Target, acyl carrier protein from Bacillota: MDESKLLEIIAEFTTYGPEELKENMHFSDDLGIDSLDLAQIIMAVEDAYDVELDEEALDSIQTVGDAINMVKNNG

Starting binder: SMTFEEQLELLKARKEAVTSSLKNKREYRTREIREEGRREGWSEAEVQRRIARLHEHLASIHEMLMEAVAERYRRIIEAHRRANQ

Folding the sequences together gives this model.
């Protein structure tokens, strides 16, 4: 699984480049990503990875690392 | 900094853009299911079950979107109320 596409998608909603994103960064507190942004990220990730992400897992996502793990588990 | 009215207009525009993307995704993924069904020889019942699961999944994303919009709207209203006290 290539994490670089996920990081590129997330970075589009921040002031950071994809290489600056660390797994421990929080979407809200560190990156300024709100729940509406996150909904858009989810749709973009599903299209990029051709997956359907589990809604229950989506409620638990707080960090970049959480997003990476979610995609690795295929939702 | 954006005015109250500008914030509401931006929220409406973002909601509309994401809703449109979701409609496009529904159409595209439905077409993919039908194409795969033809390739794999799935019965119409199997095709319809997969389409139903897709629609349920997209409905959950739509609900997430609507909750996010409602939350953002409440924050805009509350900030405006505080600024006018």
């Amino acid at each position: 699984m290539d994490e670089s596409k996920l990081l590129e998608i997330i970075a589009e909603f921040t002031t950071y480049g994809p290489e600056e994103l660390k797994e421990n960064m929080h979407f809200s507190d560190d990156l300024g990503i709100d729940s509406l942004d996150l909904a858009q990220i989810i749709m973009a990730v599903e299209d990029a990875y051709d997956v359907e992400l589990d809604e229950e897992a989506l409620d638990s996502i707080q960090t970049v690392g959480d997003a990476i793990n979610m995609v690795k588990n295929n939702g | 900094s954006m005015t109250f009215e500008e914030q509401l207009e931006l929220l409406k525009a973002r909601k509309e853009a994401v809703t449109s993307s979701l409609k496009n995704k529904r159409e595209y993924r439905t077409r993919e299911i039908r194409e795969e069904g033809r390739r794999e020889g799935w019965s119409e019942a199997e095709v319809q079950r997969r389409i139903a699961r897709l629609h349920e999944h997209l409905a959950s994303i739509h609900e997430m979107l609507m909750e996010a919009v409602a939350e953002r709207y409440r924050r805009i209203i509350e900030a405006h109320r505080r600024a006018n006290q």

All structures and changes in binding described here are computational predictions, not laboratory measurements.

## Step 1: position 71

Q: Binder E71 hydrogen-bonds to target S35. What does E to R at position 71 do?

A: Predicted affinity decreases sharply, and the model cannot place the binder reliably. Arginine may be too long for this spot, even on an acidic target.

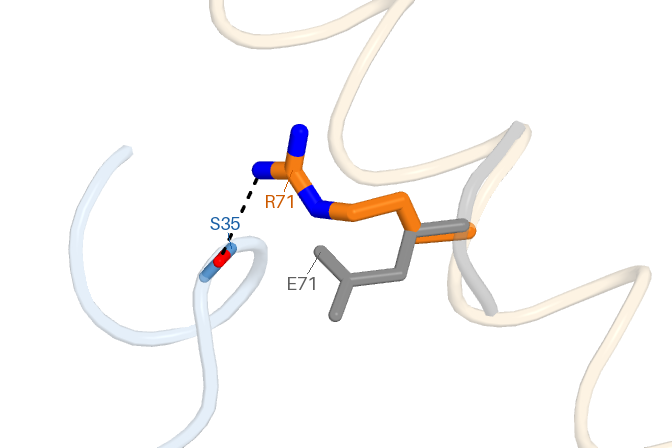
E to R at position 71 beside target S35, with the old side chain gray, the new one orange and target residues blue. Here and below, any dashes link polar atoms that lie close in one sampled model; the description keeps to bonds found in a majority of the models.

## Step 2: positions 18 and 25

Q: Binder V18 rests against target Q40 and M43, while K25 forms salt bridges with target E46 and D47. What follows from V to K at position 18 and K to I at position 25?

A: The pair is strongly disfavored by the calculation, leaving no dependable complex. Either a charge beside M43 or the removal of two salt bridges could be responsible.

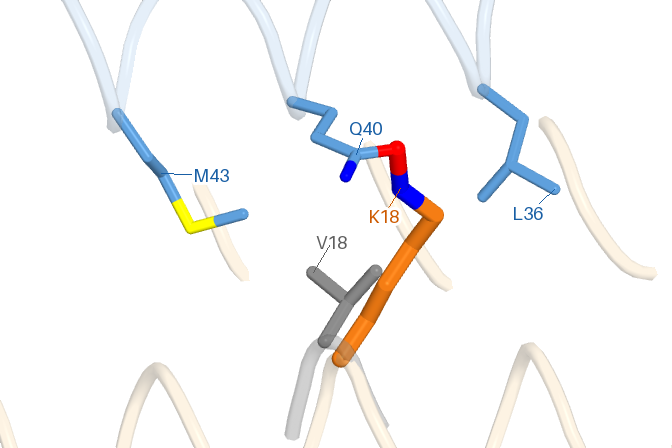
V to K at position 18, with target L36, Q40 and M43.

## Step 3: position 65

Q: Binder L65 only grazes target L36. How does L to V at position 65 fare?

A: It outperforms in silico and becomes the running best. V65 lightly touches target L36 and A39. Such faint contacts explain little, though a smaller side chain may let the surfaces settle together.

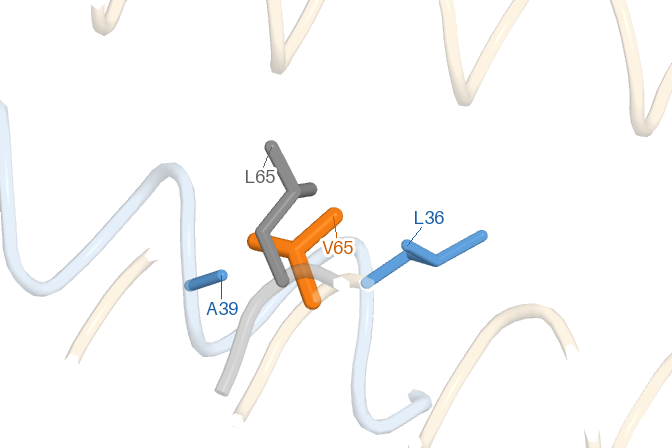
L to V at position 65, with target L36 and A39.

## Step 4: positions 14 and 22

Q: Binder R14 pairs with target D34 and D37 and leans on L36, while L22 lies against target M43. What about R to S at position 14 and L to R at position 22?

A: By the model, the binder is far less likely to bind, and its placement becomes uncertain. Losing salt bridges or putting a charge against nonpolar M43 might each contribute.

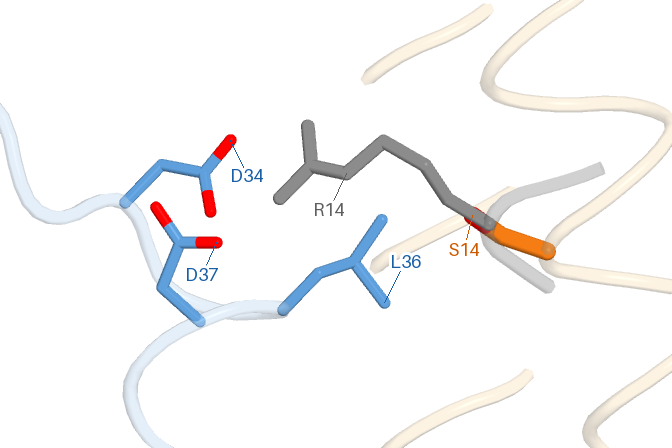
R to S at position 14, laid onto the earlier design's pose, with target D34, L36 and D37.

## Step 5: positions 32 and 66

Q: Binder E32 sits near the like charge of target D50, and M66 has no stable target contact. What comes of E to R at position 32 and M to E at position 66?

A: Predicted affinity increases, and both edits join the running best. R32 forms a salt bridge with D50, while E66 stays off the target. Binder R29 gains a bridge to target D47, and M64 loses target A39. Turning repulsion into attraction is the likeliest cause, though neither edit is tested alone.

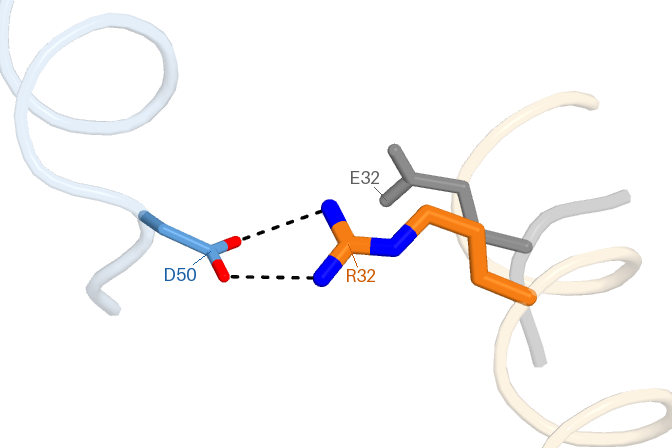
E to R at position 32, with target D50.

## Step 6: positions 60, 61 and 68

Q: Binder S60 brushes target E55, I61 contacts target M43, and A68 nestles against target S35 and L36. What is the effect of S to R at position 60, I to V at position 61 and A to Q at position 68?

A: The variant underperforms badly in silico, with no trustworthy binding arrangement. Two larger side chains may crowd the interface while valine withdraws from M43, but these effects cannot be separated.

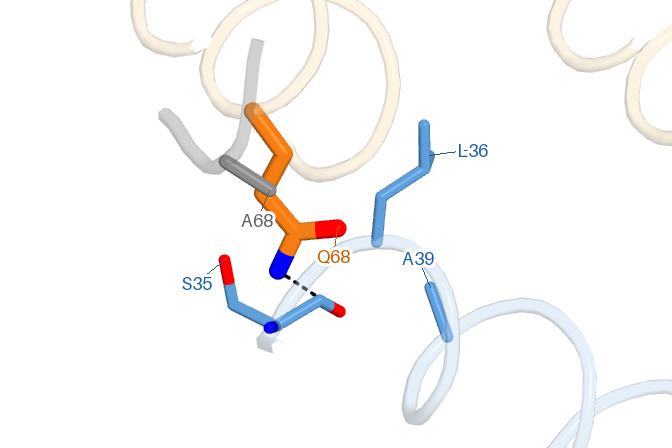
A to Q at position 68, with target S35, L36 and A39.

## Step 7: positions 19, 61 and 64

Q: Binder T19 makes no lasting target contact, while I61 meets target M43 and M64 meets target I42. How do T to F at position 19, I to L at position 61 and M to L at position 64 fare?

A: The calculation favors them, and all three enter the running best. F19 stays clear of the target, L61 skims target I42 and E46, and L64 sits against target A39. Binder R72 adds target L36 and a salt bridge to D37. Binder R14 trades its bridge to target D34 for a hydrogen bond to Q40. The leucines may improve the nonpolar fit, but credit belongs to the group.

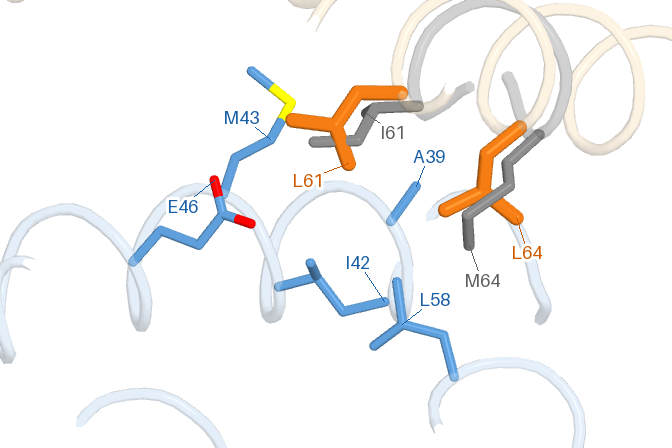
I to L at position 61 and M to L at position 64, with target A39, I42, M43, E46 and L58.

## Step 8: position 18

Q: Binder V18 touches target Q40 and M43. Does V to I at position 18 matter?

A: Predicted affinity is about the same, so V18 stays. I18 keeps both contacts and reaches target L36, but binder V69 loses L36. The gain and loss may cancel.

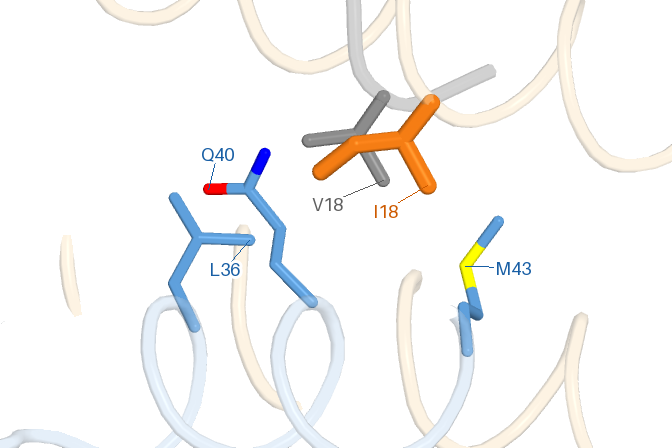
V to I at position 18, with target L36, Q40 and M43.

## Step 9: positions 65, 68 and 72

Q: Binder V65 grazes target L36, A39 and M43, and A68 adjoins target S35 and L36. Binder R72 bridges to target D34 and D37 and touches L36. What happens with V to E at position 65, A to F at position 68 and R to K at position 72?

A: Predicted affinity decreases steeply, and no convincing complex emerges. Glutamate facing a nonpolar patch is one suspect, although phenylalanine's bulk or lysine's shorter reach could also matter.

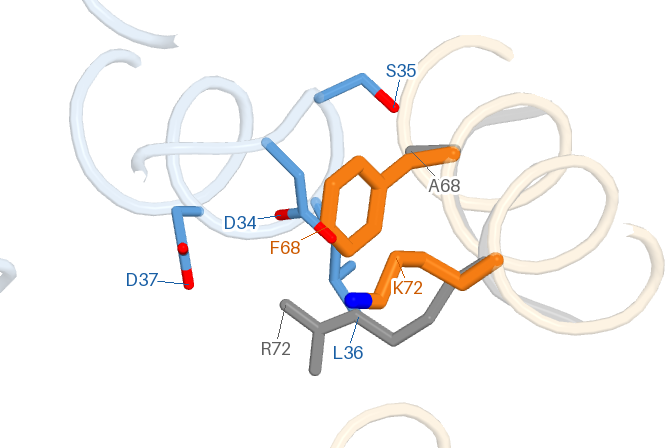
R to K at position 72 and A to F at position 68, laid onto the earlier design's pose, with target D34, S35, L36 and D37.

## Step 10: positions 29, 68 and 72

Q: Binder R29 bonds to target D47 and the backbone of E46, while A68 and R72 cover the target's D34 to D37 stretch. What results from R to K at position 29, A to H at position 68 and R to N at position 72?

A: The model finds the variant about as likely to bind, and the running best stands. K29 pairs with target D50. H68 hydrogen-bonds to target S35 and D59 and contacts L58, while N72 only brushes S35 and L36. These new bonds, with binder R14 regaining target D34, may offset the lost salt bridges.

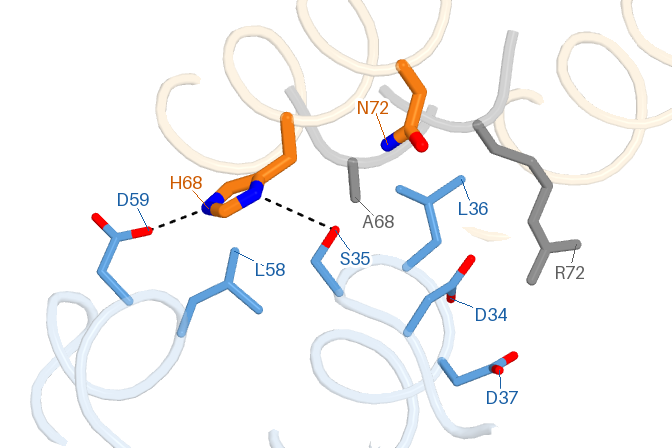
A to H at position 68 and R to N at position 72, with target D34, S35, L36, D37, L58 and D59.

## Step 11: positions 71 and 72

Q: Binder E71 hydrogen-bonds to target S35, and R72 engages target D34, L36 and D37. What do E to F at position 71 and R to Y at position 72 do?

A: They are heavily disfavored by the calculation. F71 finds no regular partner. Y72 lies along target D34, S35 and L36 and bonds to the S35 backbone, while binder A68 loses S35. Since step 10 tolerates losing R72's charge, two bulky rings may simply fit poorly here.

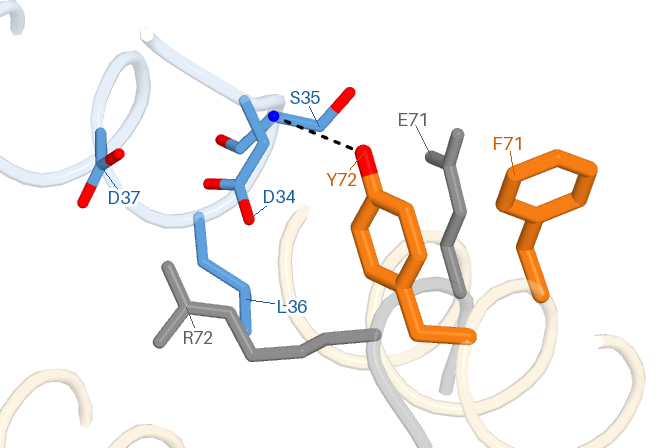
R to Y at position 72 and E to F at position 71, with target D34, S35, L36 and D37.

## Step 12: positions 11 and 53

Q: Binder L11 just reaches target L36, and R53 has no persistent target contact. What about L to I at position 11 and R to E at position 53?

A: The design is much less likely to bind, by the model. Neither new residue holds onto the target, so contacts hardly explain the drop. Added negative charge may repel this acidic target, although step 5 accommodates a new glutamate elsewhere.

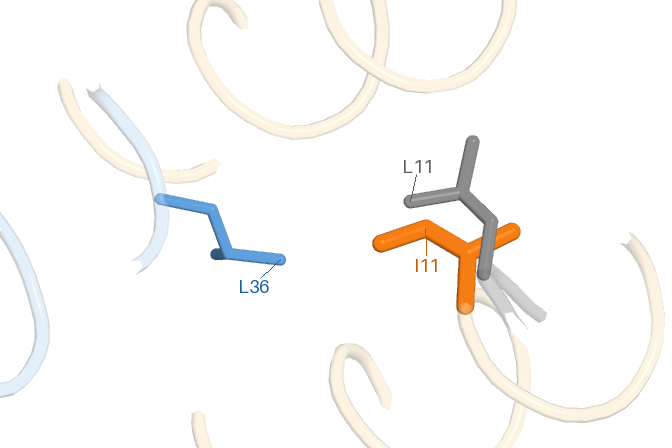
L to I at position 11, with target L36.

## Step 13: positions 64 and 71

Q: Binder L64 contacts target A39, and E71 bonds to target S35. How do L to I at position 64 and E to L at position 71 compare?

A: They roughly tie with the running best in silico and are not kept. I64 skims target A39, E55 and L58, and L71 grazes S35. The hydrogen bond thus appears dispensable, suggesting that size matters more at position 71.

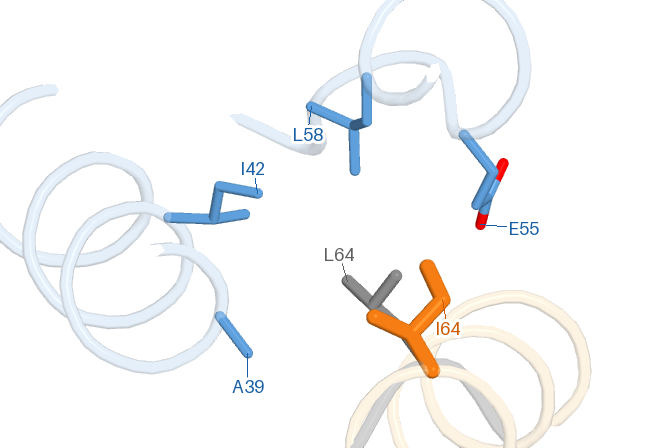
L to I at position 64, with target A39, I42, E55 and L58.

## Step 14: position 25

Q: Binder K25 pairs with target E46 and D47. What does K to R at position 25 change?

A: Predicted affinity holds roughly steady, and K25 remains. R25 keeps both salt bridges, touches target M43 and bonds to its backbone. The positive charge probably does most of the work.

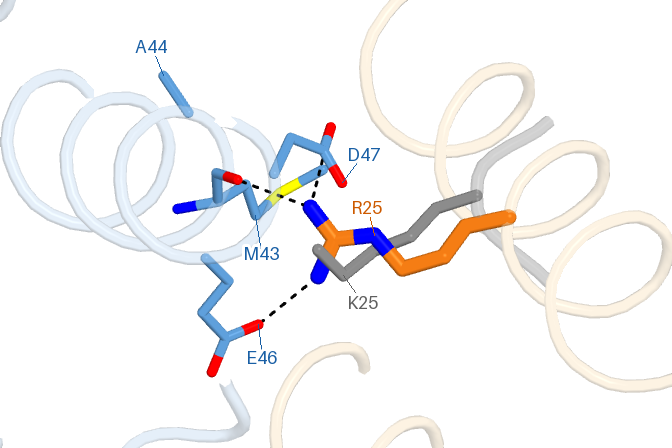
K to R at position 25, with target M43, A44, E46 and D47.

## Step 15: positions 25 and 61

Q: Binder K25 bridges to target E46 and D47, and L61 lightly meets target I42 and E46. What follows from K to P at position 25 and L to Y at position 61?

A: The pair underperforms by a wide margin in silico, and the model settles on no reliable complex. Proline removes the charge and probably disrupts the first helix, while tyrosine may be too large.

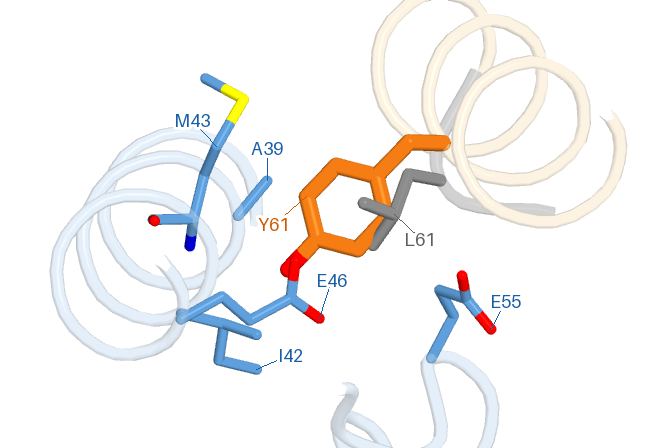
L to Y at position 61, with target A39, I42, M43, E46 and E55.

## Step 16: positions 14 and 58

Q: Binder R14 touches target L36, bridges to D37 and hydrogen-bonds to Q40. Binder L58 makes no sustained target contact. How do R to Q at position 14 and L to M at position 58 fare?

A: The binder is more likely to bind, by the model, and both edits are kept. Q14 merely brushes target L36 and M58 remains off the target, so the contacts do not explain the gain. R14 appears dispensable, which shifts suspicion in step 4 toward the edit at position 22.

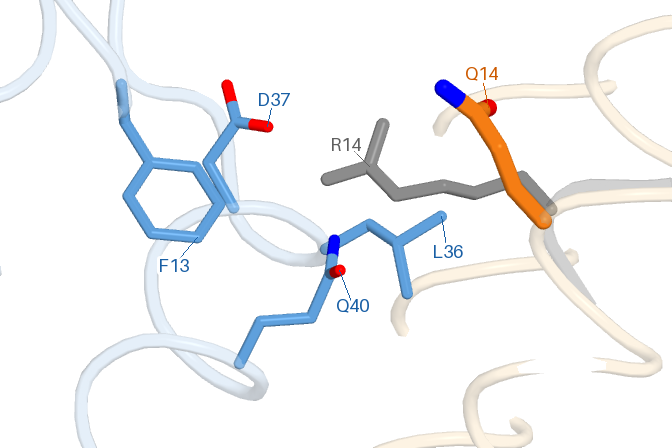
R to Q at position 14, with target F13, L36, D37 and Q40.

## What this target wants

The best design combines the edits from steps 3, 5, 7 and 16. The calculation strongly favors it over the start and models its interface with confidence.

Final binder: SMTFEEQLELLKAQKEAVFSSLKNKREYRTRRIREEGRREGWSEAEVQRRIARLHEHMASLHELVEEAVAERYRRIIEAHRRANQ

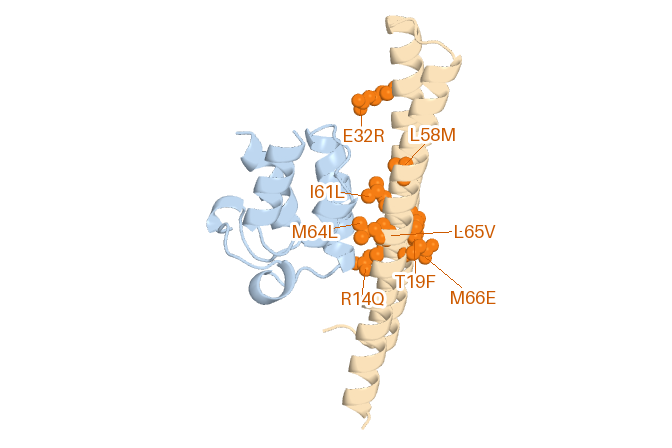
The final complex, with the target pale blue, the binder pale orange and side chains that differ from the start as orange spheres.

The predictions favor a nonpolar center, with binder V18, L22, L64, A68 and V69 covering target L36, A39 and M43, and modest aliphatic side chains at positions 61 and 65. Around it, they favor positive charges facing the target's acids: lysine or arginine at position 25 for E46 and D47, R29 for D47, R32 for D50, and R72 for D34 and D37, though R72 can be replaced alongside other edits. Binder H57, S60 and E71 add hydrogen bonds to target E46, E55 and S35, respectively.

The predictions argue against arginine at binder position 71. More tentatively, because these edits come in groups, they disfavor charges at positions 18, 22 and 65, bulky rings at 61, 71 and 72, and loss of the positive charge at 25.